Substitutions in a minibinder against a BolA family regulator

The starting design was a minibinder of 91 residues that lay with its third strand paired along a strand of its target, a BolA family transcriptional regulator from Pseudomonadota. Every structure and binding effect described here was inferred by computation, not observed in an experiment.

Target sequence: MRSLQAKLQLILKAKFNPEYLEIIDDTYKHQGHLNTPYLEETHFTVFIVSQDFQAISRLERHQRIMTVLREFFETQLHALSIKALTPAEYQKFFEIDGAPQKHLLQS

Starting binder sequence: GPTLMLLFIMEENGKFMLMLAIADEEGDFTNYRIFTFDTREEAENRMETFRVRPELLEEIIRKILGTDAKFSFEFSTNEQGDIVIIVEEIQ

Predicted structure:
Amino acid sequence: MRSLQAKLQLILKAKFNPEYLEIIDDTYKHQGHLNTPYLEETHFTVFIVSQDFQAISRLERHQRIMTVLREFFETQLHALSIKALTPAEYQKFFEIDGAPQKHLLQS
Amino acid sequence: GPTLMLLFIMEENGKFMLMLAIADEEGDFTNYRIFTFDTREEAENRMETFRVRPELLEEIIRKILGTDAKFSFEFSTNEQGDIVIIVEEIQ
């Protein structure tokens, strides 16, 4: 049985052919972000780098990713954070940050 | 600076979900599933309730933001029928 993380990775790799893809289960990091009783809800972060995002807005990238992932929201996901970059944007992000953070830069 | 949010309907497998998307400073989004309905009519009725009585949506957003800060809200509807929300903290 594949984990939710593995399912997300397979479909995003197939649809966007990313140069870099990281999927982080950060449910525990977002406890308390919602001042509500959603304590047992799953939260993932998708960090995806693809040339397919060239010349399209952050909103359009978001919409395309949500279209691909909608089935998971029906059953398993409560919340999803998306950071969707081109390779050029990713290069600038890495250089500005300087020191890698394990969950964002070293995977 | 002001925060952009979108409330929209997403359909999958015969369910209709109201989704709230919240933009960060870079324009990337975090998406929350707020409500799920068995019919499109129910989801559309809830959207229309928020358009007519936006204070009900403000209450939900304040709970999500989880702070005692004062906020100003601006609501509109885009061409896709999404509710567009601009939220700004008031000093």

Along the paired strands, the backbones of binder Phe29, Asn31 and Arg33 made hydrogen bonds with target Ile82, Leu80 and His78. Binder Met10, Met17 and Met19 gathered around Phe73, in a helical part of the target. At one end of the interface, binder Glu26 and Asp28 faced the target's basic Arg58 and Lys83. At the other, binder Glu12, Asn13 and Lys15 rested against target Glu74. Each variant was built on, and compared with, the best design so far, which we'll call the template.

1. The Met10Arg form of the binder was predicted to grip the target far less tightly. Met10 had nestled among target Met66, Arg70 and Phe73, and with arginine there the binder could not be placed reliably. A positive charge was probably unwelcome in a greasy patch beside another arginine.

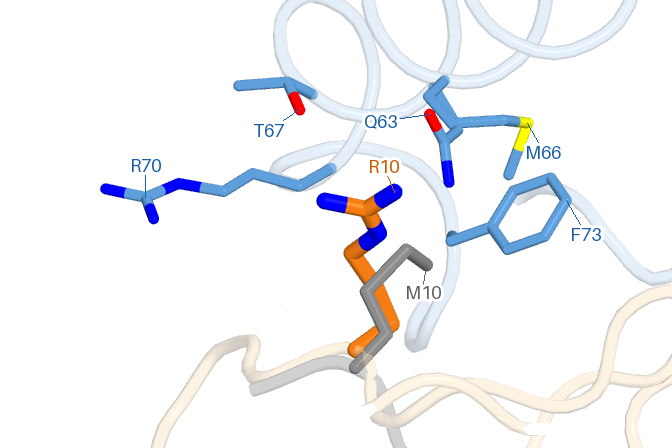
Met10Arg, with the old side chain in gray, the new one in orange, and target residues including Met66, Arg70 and Phe73 in blue. Dashes in these pictures mark polar contacts in a single prediction; a bond that most other predictions lack is treated as absent in the text.

2. Given Arg33Met+Lys63Val, predicted binding dropped. Methionine kept Arg33's contact with target Phe73, but lost its salt bridge to target Glu41 and its hydrogen bonds to the backbones of Phe73 and His78. Binder position 63 only grazed the target before and after, so position 33 seemed the likelier cause, although neither substitution was tested alone.

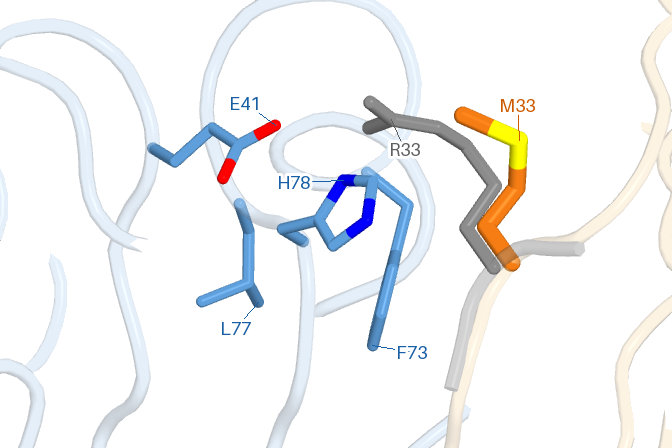
Arg33Met beside target Glu41, Phe73, Leu77 and His78.

3. Consider Glu12Asp+Lys15Pro, which worsened computed binding. Glu12 had reached target Arg70, Glu71 and Glu74, whereas the shorter aspartate reached only Arg70. Proline preserved the contact between binder position 15 and target Glu74, but it often strains a strand, so either substitution could have contributed.

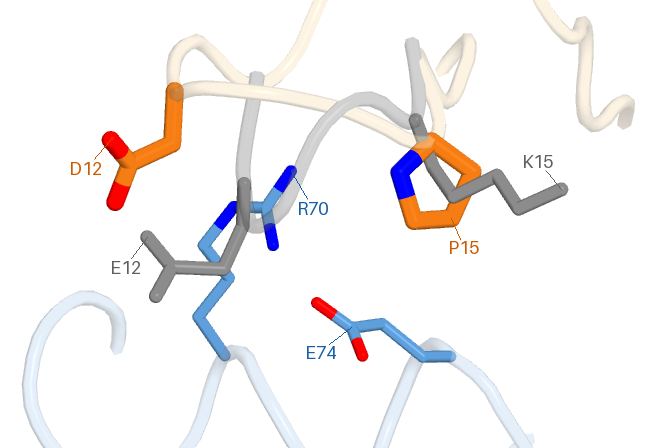
Glu12Asp+Lys15Pro near target Arg70 and Glu74, with the old binder laid onto the new pose.

4. For Tyr32Leu, the affinity forecast was sharply down. Tyr32 had lain against target Ala79, midway along the paired strands, and the variant found no dependable binding arrangement. The flat ring may have supported the pairing in a way leucine could not, though that contact alone hardly explained so large a loss.

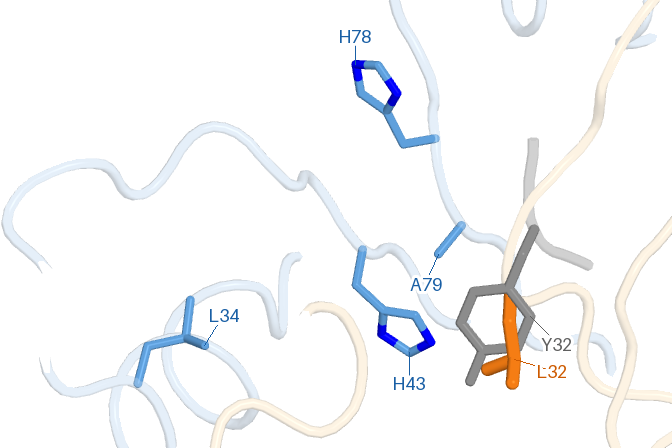
Tyr32Leu with target Leu34, His43, His78 and Ala79.

5. Modeling suggested that Glu12Asp alone, against the template, greatly loosened binding. The glutamate's contacts with target Arg70, Glu71 and Glu74 gave way to a complex too uncertain to interpret. Aspartate may have held its charge awkwardly near the target's acids, but why it fared worse without Lys15Pro was unclear.

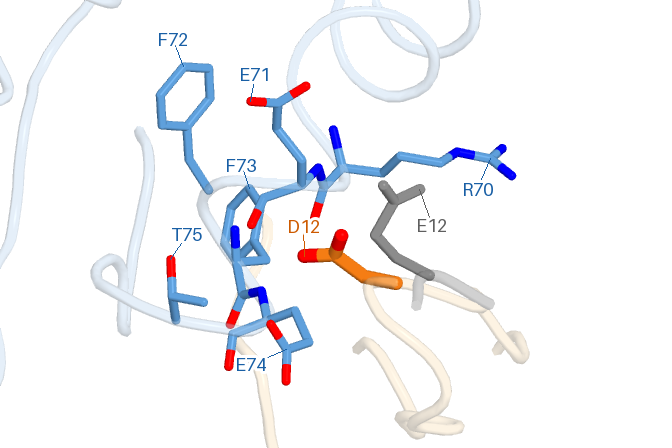
Glu12Asp laid onto the earlier design's pose, beside target Arg70 through Thr75.

6. Adding Leu6Asn+Glu26Arg was expected to make little difference, and the template stayed. Binder position 6 lost a faint touch on target Leu59. In the binder's loop, arginine replaced Glu26's salt bridge to target Lys83 with a like-charge encounter. That bridge seemed dispensable, perhaps because binder Asp28 also paired with Lys83.

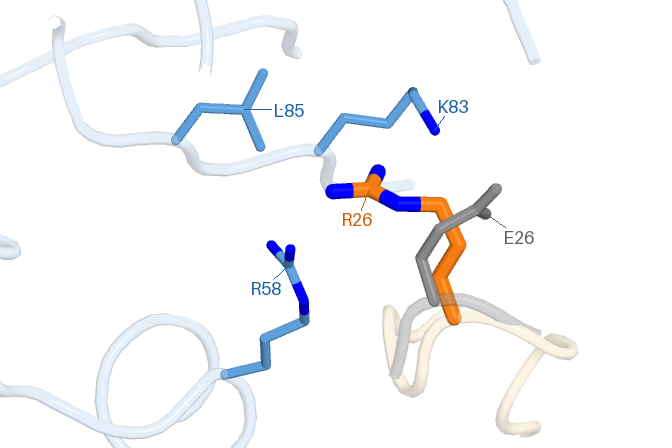
Glu26Arg near target Arg58, Lys83 and Leu85.

7. The Phe8Tyr form was predicted to hold the target more tightly, and it became the template. Phe8, on the binder's first strand, had made no lasting contact, while tyrosine just brushed target His62 and Met66. Binder Asn31 also lost a hydrogen bond to the backbone of target Leu80. The hydroxyl's extra reach may have helped, but such light contacts did not fully explain the gain.

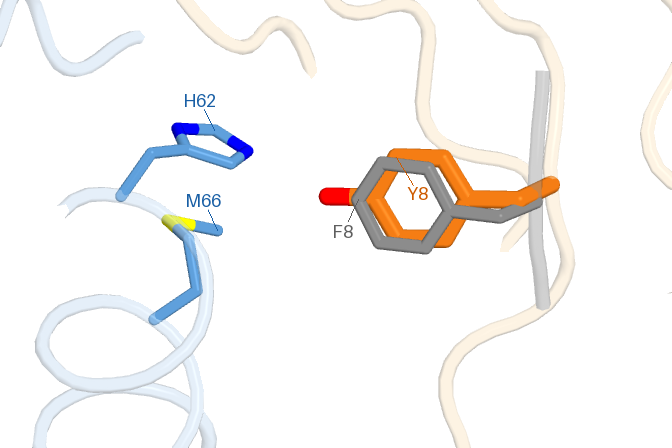
Phe8Tyr with target His62 and Met66.

8. With Glu12Ser+Glu74Asp, computed binding rose, and both substitutions were carried forward. In the template, binder Glu12 had formed a salt bridge with target Arg70. Serine gave that up and hydrogen-bonded to target Glu74, as did its binder neighbor Asn13. The binder's own residue 74, on the fourth strand, had no lasting target contact in either form. A small neutral donor facing an acid was thus the plausible benefit, though the two substitutions were not separated.

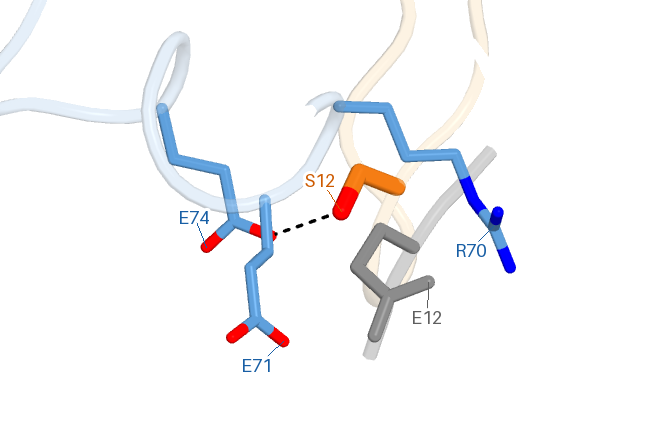
Glu12Ser beside target Arg70, Glu71 and Glu74.

9. Take Leu6Met, which left predicted binding about where it was and was not kept. In this template, neither side chain reached the target consistently from the first strand, so exchanging one hydrophobic residue for another presumably had little to act on.

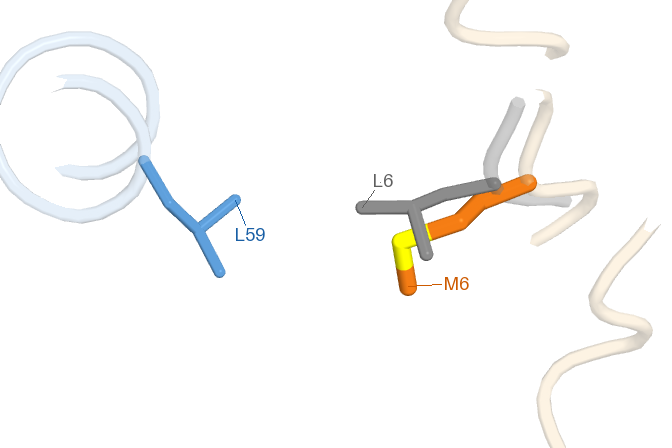
Leu6Met near target Leu59.

10. For Ser12Asp, the affinity prediction pointed down. Aspartate gained a salt bridge to target Arg70 but brought negative charge close to target Glu74, which lost its hydrogen bonds from binder positions 12 and 13. Satisfying that glutamate apparently mattered more than pairing with the arginine.

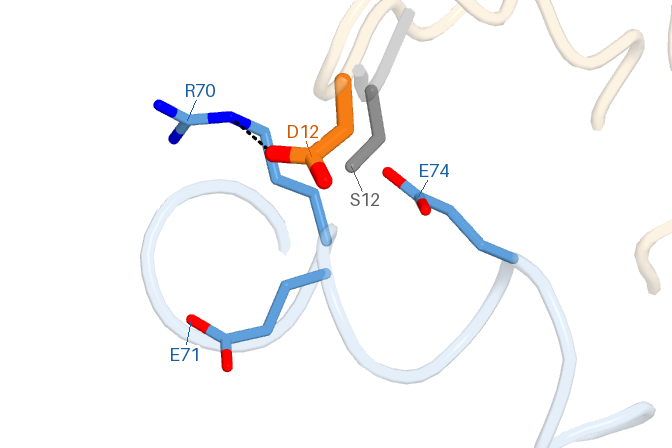
Ser12Asp with target Arg70, Glu71 and Glu74.

11. The modeled complex suggested that Ala21Met left binding essentially unchanged, so alanine stayed. From the second strand, Ala21 had skimmed target His62, and the longer methionine settled against target Leu59. Contacts around target Arg58 were also reshuffled, but the added packing brought no evident advantage.

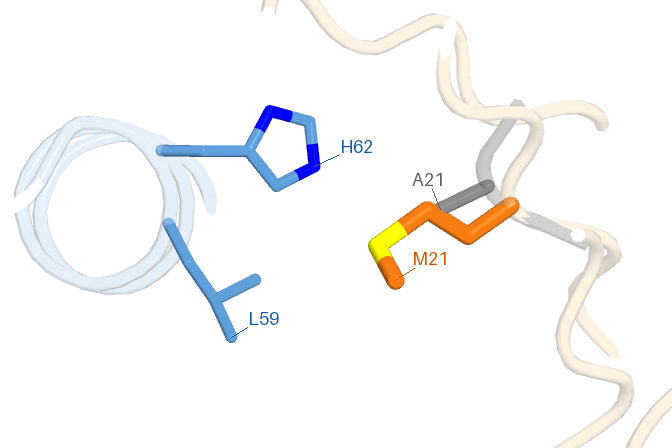
Ala21Met beside target Leu59 and His62.

12. Introducing Phe29Val was expected to weaken binding. Valine still touched target Leu59 and His62, but the backbone hydrogen bond to target Ile82 disappeared and the binder shifted, taking its Met10 and Met17 off target Phe73. The large ring probably helped seat the whole sheet.

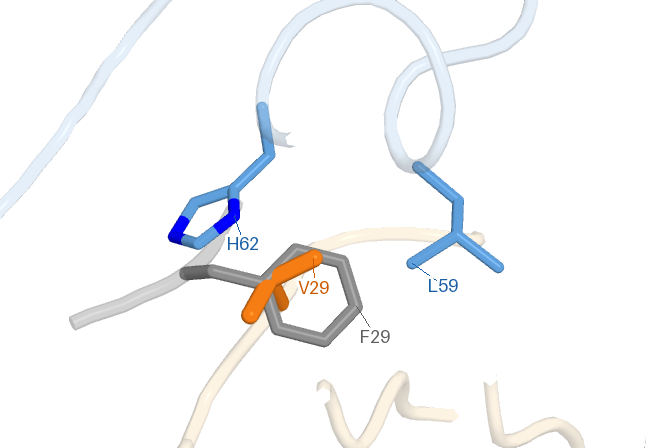
Phe29Val with target Leu59 and His62.

13. The Ser12Thr+Gly27Ile form had a much weaker predicted grip. Threonine, despite its hydroxyl, lost serine's hydrogen bond to target Glu74. Gly27 had only grazed target Arg58, whereas isoleucine pressed on target Ser81 and Ile82, and binder Glu26 lost its salt bridge to target Lys83. Either branched side chain might have crowded a position suited to a small one, and the blame could not be divided.

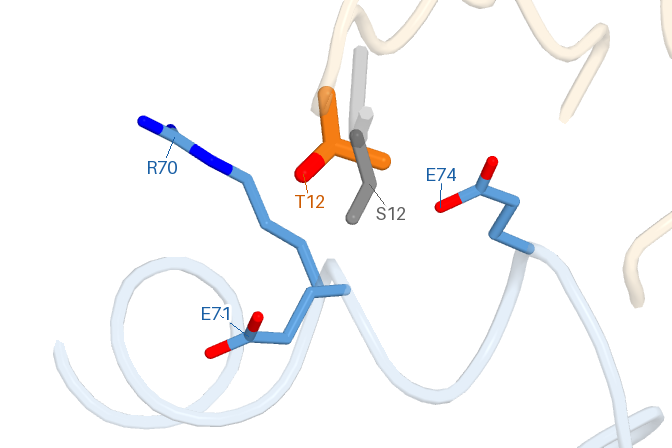
Ser12Thr near target Arg70, Glu71 and Glu74.

14. Given Tyr8Arg, computed binding fell steeply. Tyrosine had sat lightly against target His62 and Met66, and the variant yielded no trustworthy complex. Since both phenylalanine and tyrosine had been accommodated, this position seemed to prefer an aromatic ring to a flexible, charged chain.

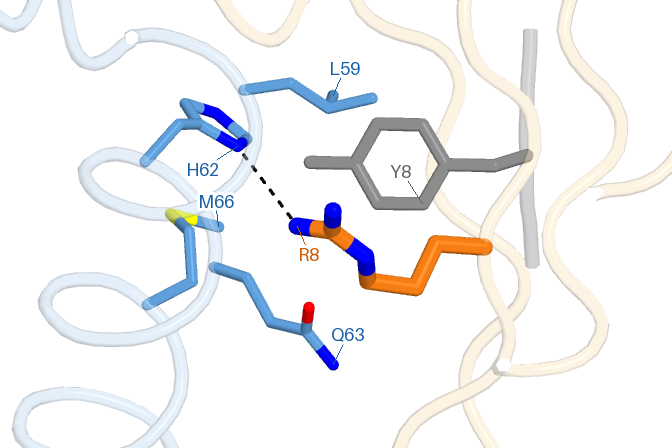
Tyr8Arg with target Leu59, His62, Gln63 and Met66.

15. Now consider Phe29Asp, which worsened modeled binding. Aspartate abandoned the ring's contacts with target Leu59 and His62 for a salt bridge with target Lys83. The binder moved, and its Thr30 took over the backbone pairing with target Ile82. As with valine, removing the ring appeared to unseat the strand, and the new charge pair did not compensate.

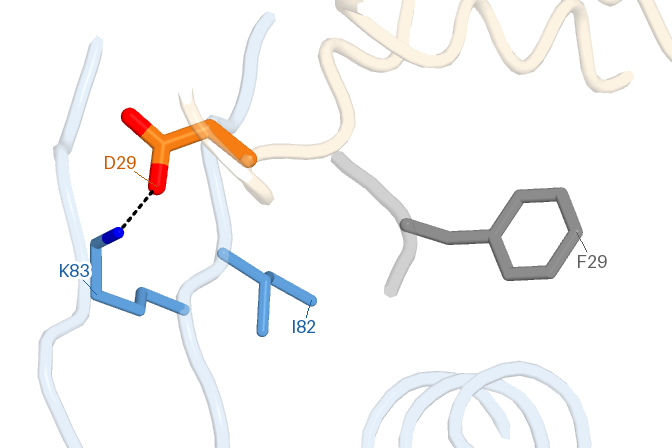
Phe29Asp beside target Ile82 and Lys83, with the old binder laid onto the new pose.

16. For Asn31Ser, predicted affinity went up, and this variant became the template. Serine kept asparagine's hydrogen bond to target His62, its contact with Met66 and its backbone pairing with Leu80, but no longer pressed against His62. Meanwhile, binder Tyr8 gained packing and a hydrogen bond with target Gln63, and binder Leu6 reached target Leu59. The smaller side chain may have let the first strand settle closer to the target helix.

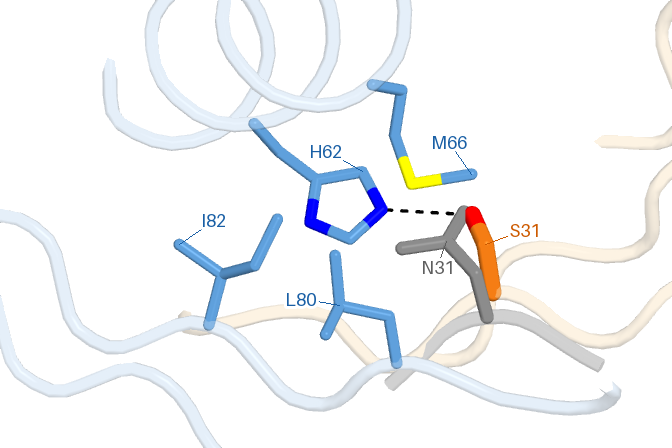
Asn31Ser among target His62, Met66, Leu80 and Ile82.

17. The model suggested that Phe35Leu bound about as well as the template, and it was not adopted. Phe35, on the third strand, had leaned on Tyr38 in a target loop, while leucine made no persistent contact. That peripheral ring contact apparently contributed little.

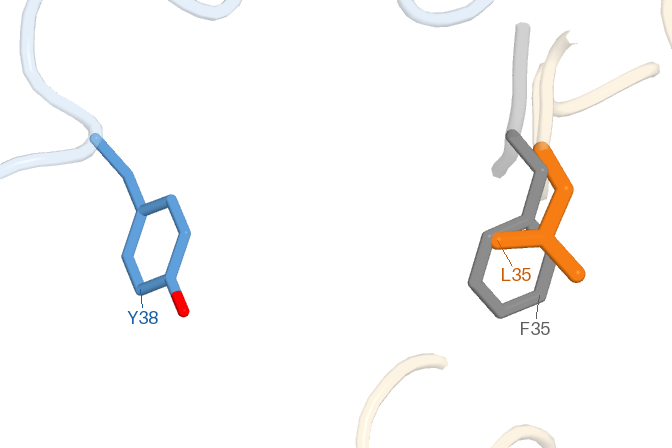
Phe35Leu near target Tyr38.

18. Adding Met19Leu was expected to leave binding much the same, so methionine remained. From the second strand, leucine kept the contact with target Phe73 and added one with target Met66, while binder Glu11 lost a backbone hydrogen bond to target Arg70. Either hydrophobic side chain seemed adequate here.

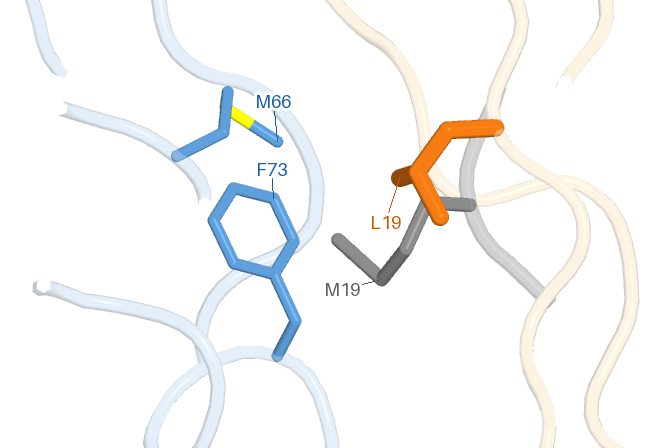
Met19Leu with target Met66 and Phe73.

The best design overall was variant 16, which carried Phe8Tyr+Glu12Ser+Asn31Ser+Glu74Asp. It was predicted to bind far better than the starting design, and its interface was modeled with confidence.

Final binder sequence: GPTLMLLYIMESNGKFMLMLAIADEEGDFTSYRIFTFDTREEAENRMETFRVRPELLEEIIRKILGTDAKFSFDFSTNEQGDIVIIVEEIQ

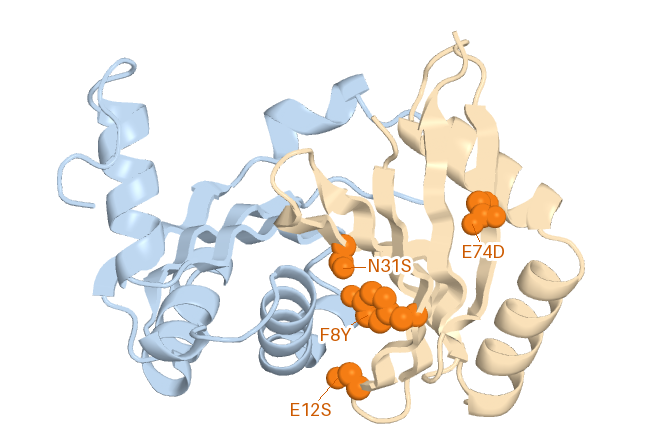
The whole final complex, with the target in pale blue, the binder in pale orange, and side chains that differ from the start as orange spheres.

So what did this target want from a binder? The predictions favored a strand paired through binder positions 29, 31 and 33 with target Ile82, Leu80 and His78. Along that strand, they preferred phenylalanine at 29 against target Leu59 and His62, a small hydrogen-bonding serine at 31, and tyrosine at 32 over target Ala79. Arginine at 33, bonding to the target's backbone, probably helped too.

Beside the strand, they favored hydrophobic side chains at binder positions 10, 17 and 19 around target Phe73, with leucine serving as well as methionine at 19. Tyrosine did best at binder position 8, where it could reach target Gln63, and serine at 12, where it joined Asn13 in bonding to target Glu74. Binder positions 6, 21, 26 and 35 tolerated the substitutions tried.

The predictions argued against arginine at binder positions 8 and 10, aspartate at 12, and removing the rings at 29 and 32, as well as adding branched side chains at 12 and 27 together. A new salt bridge was no guarantee of better predicted binding, and the favored designs kept the strand seated while offering neutral hydrogen-bonding groups to the target's helical face.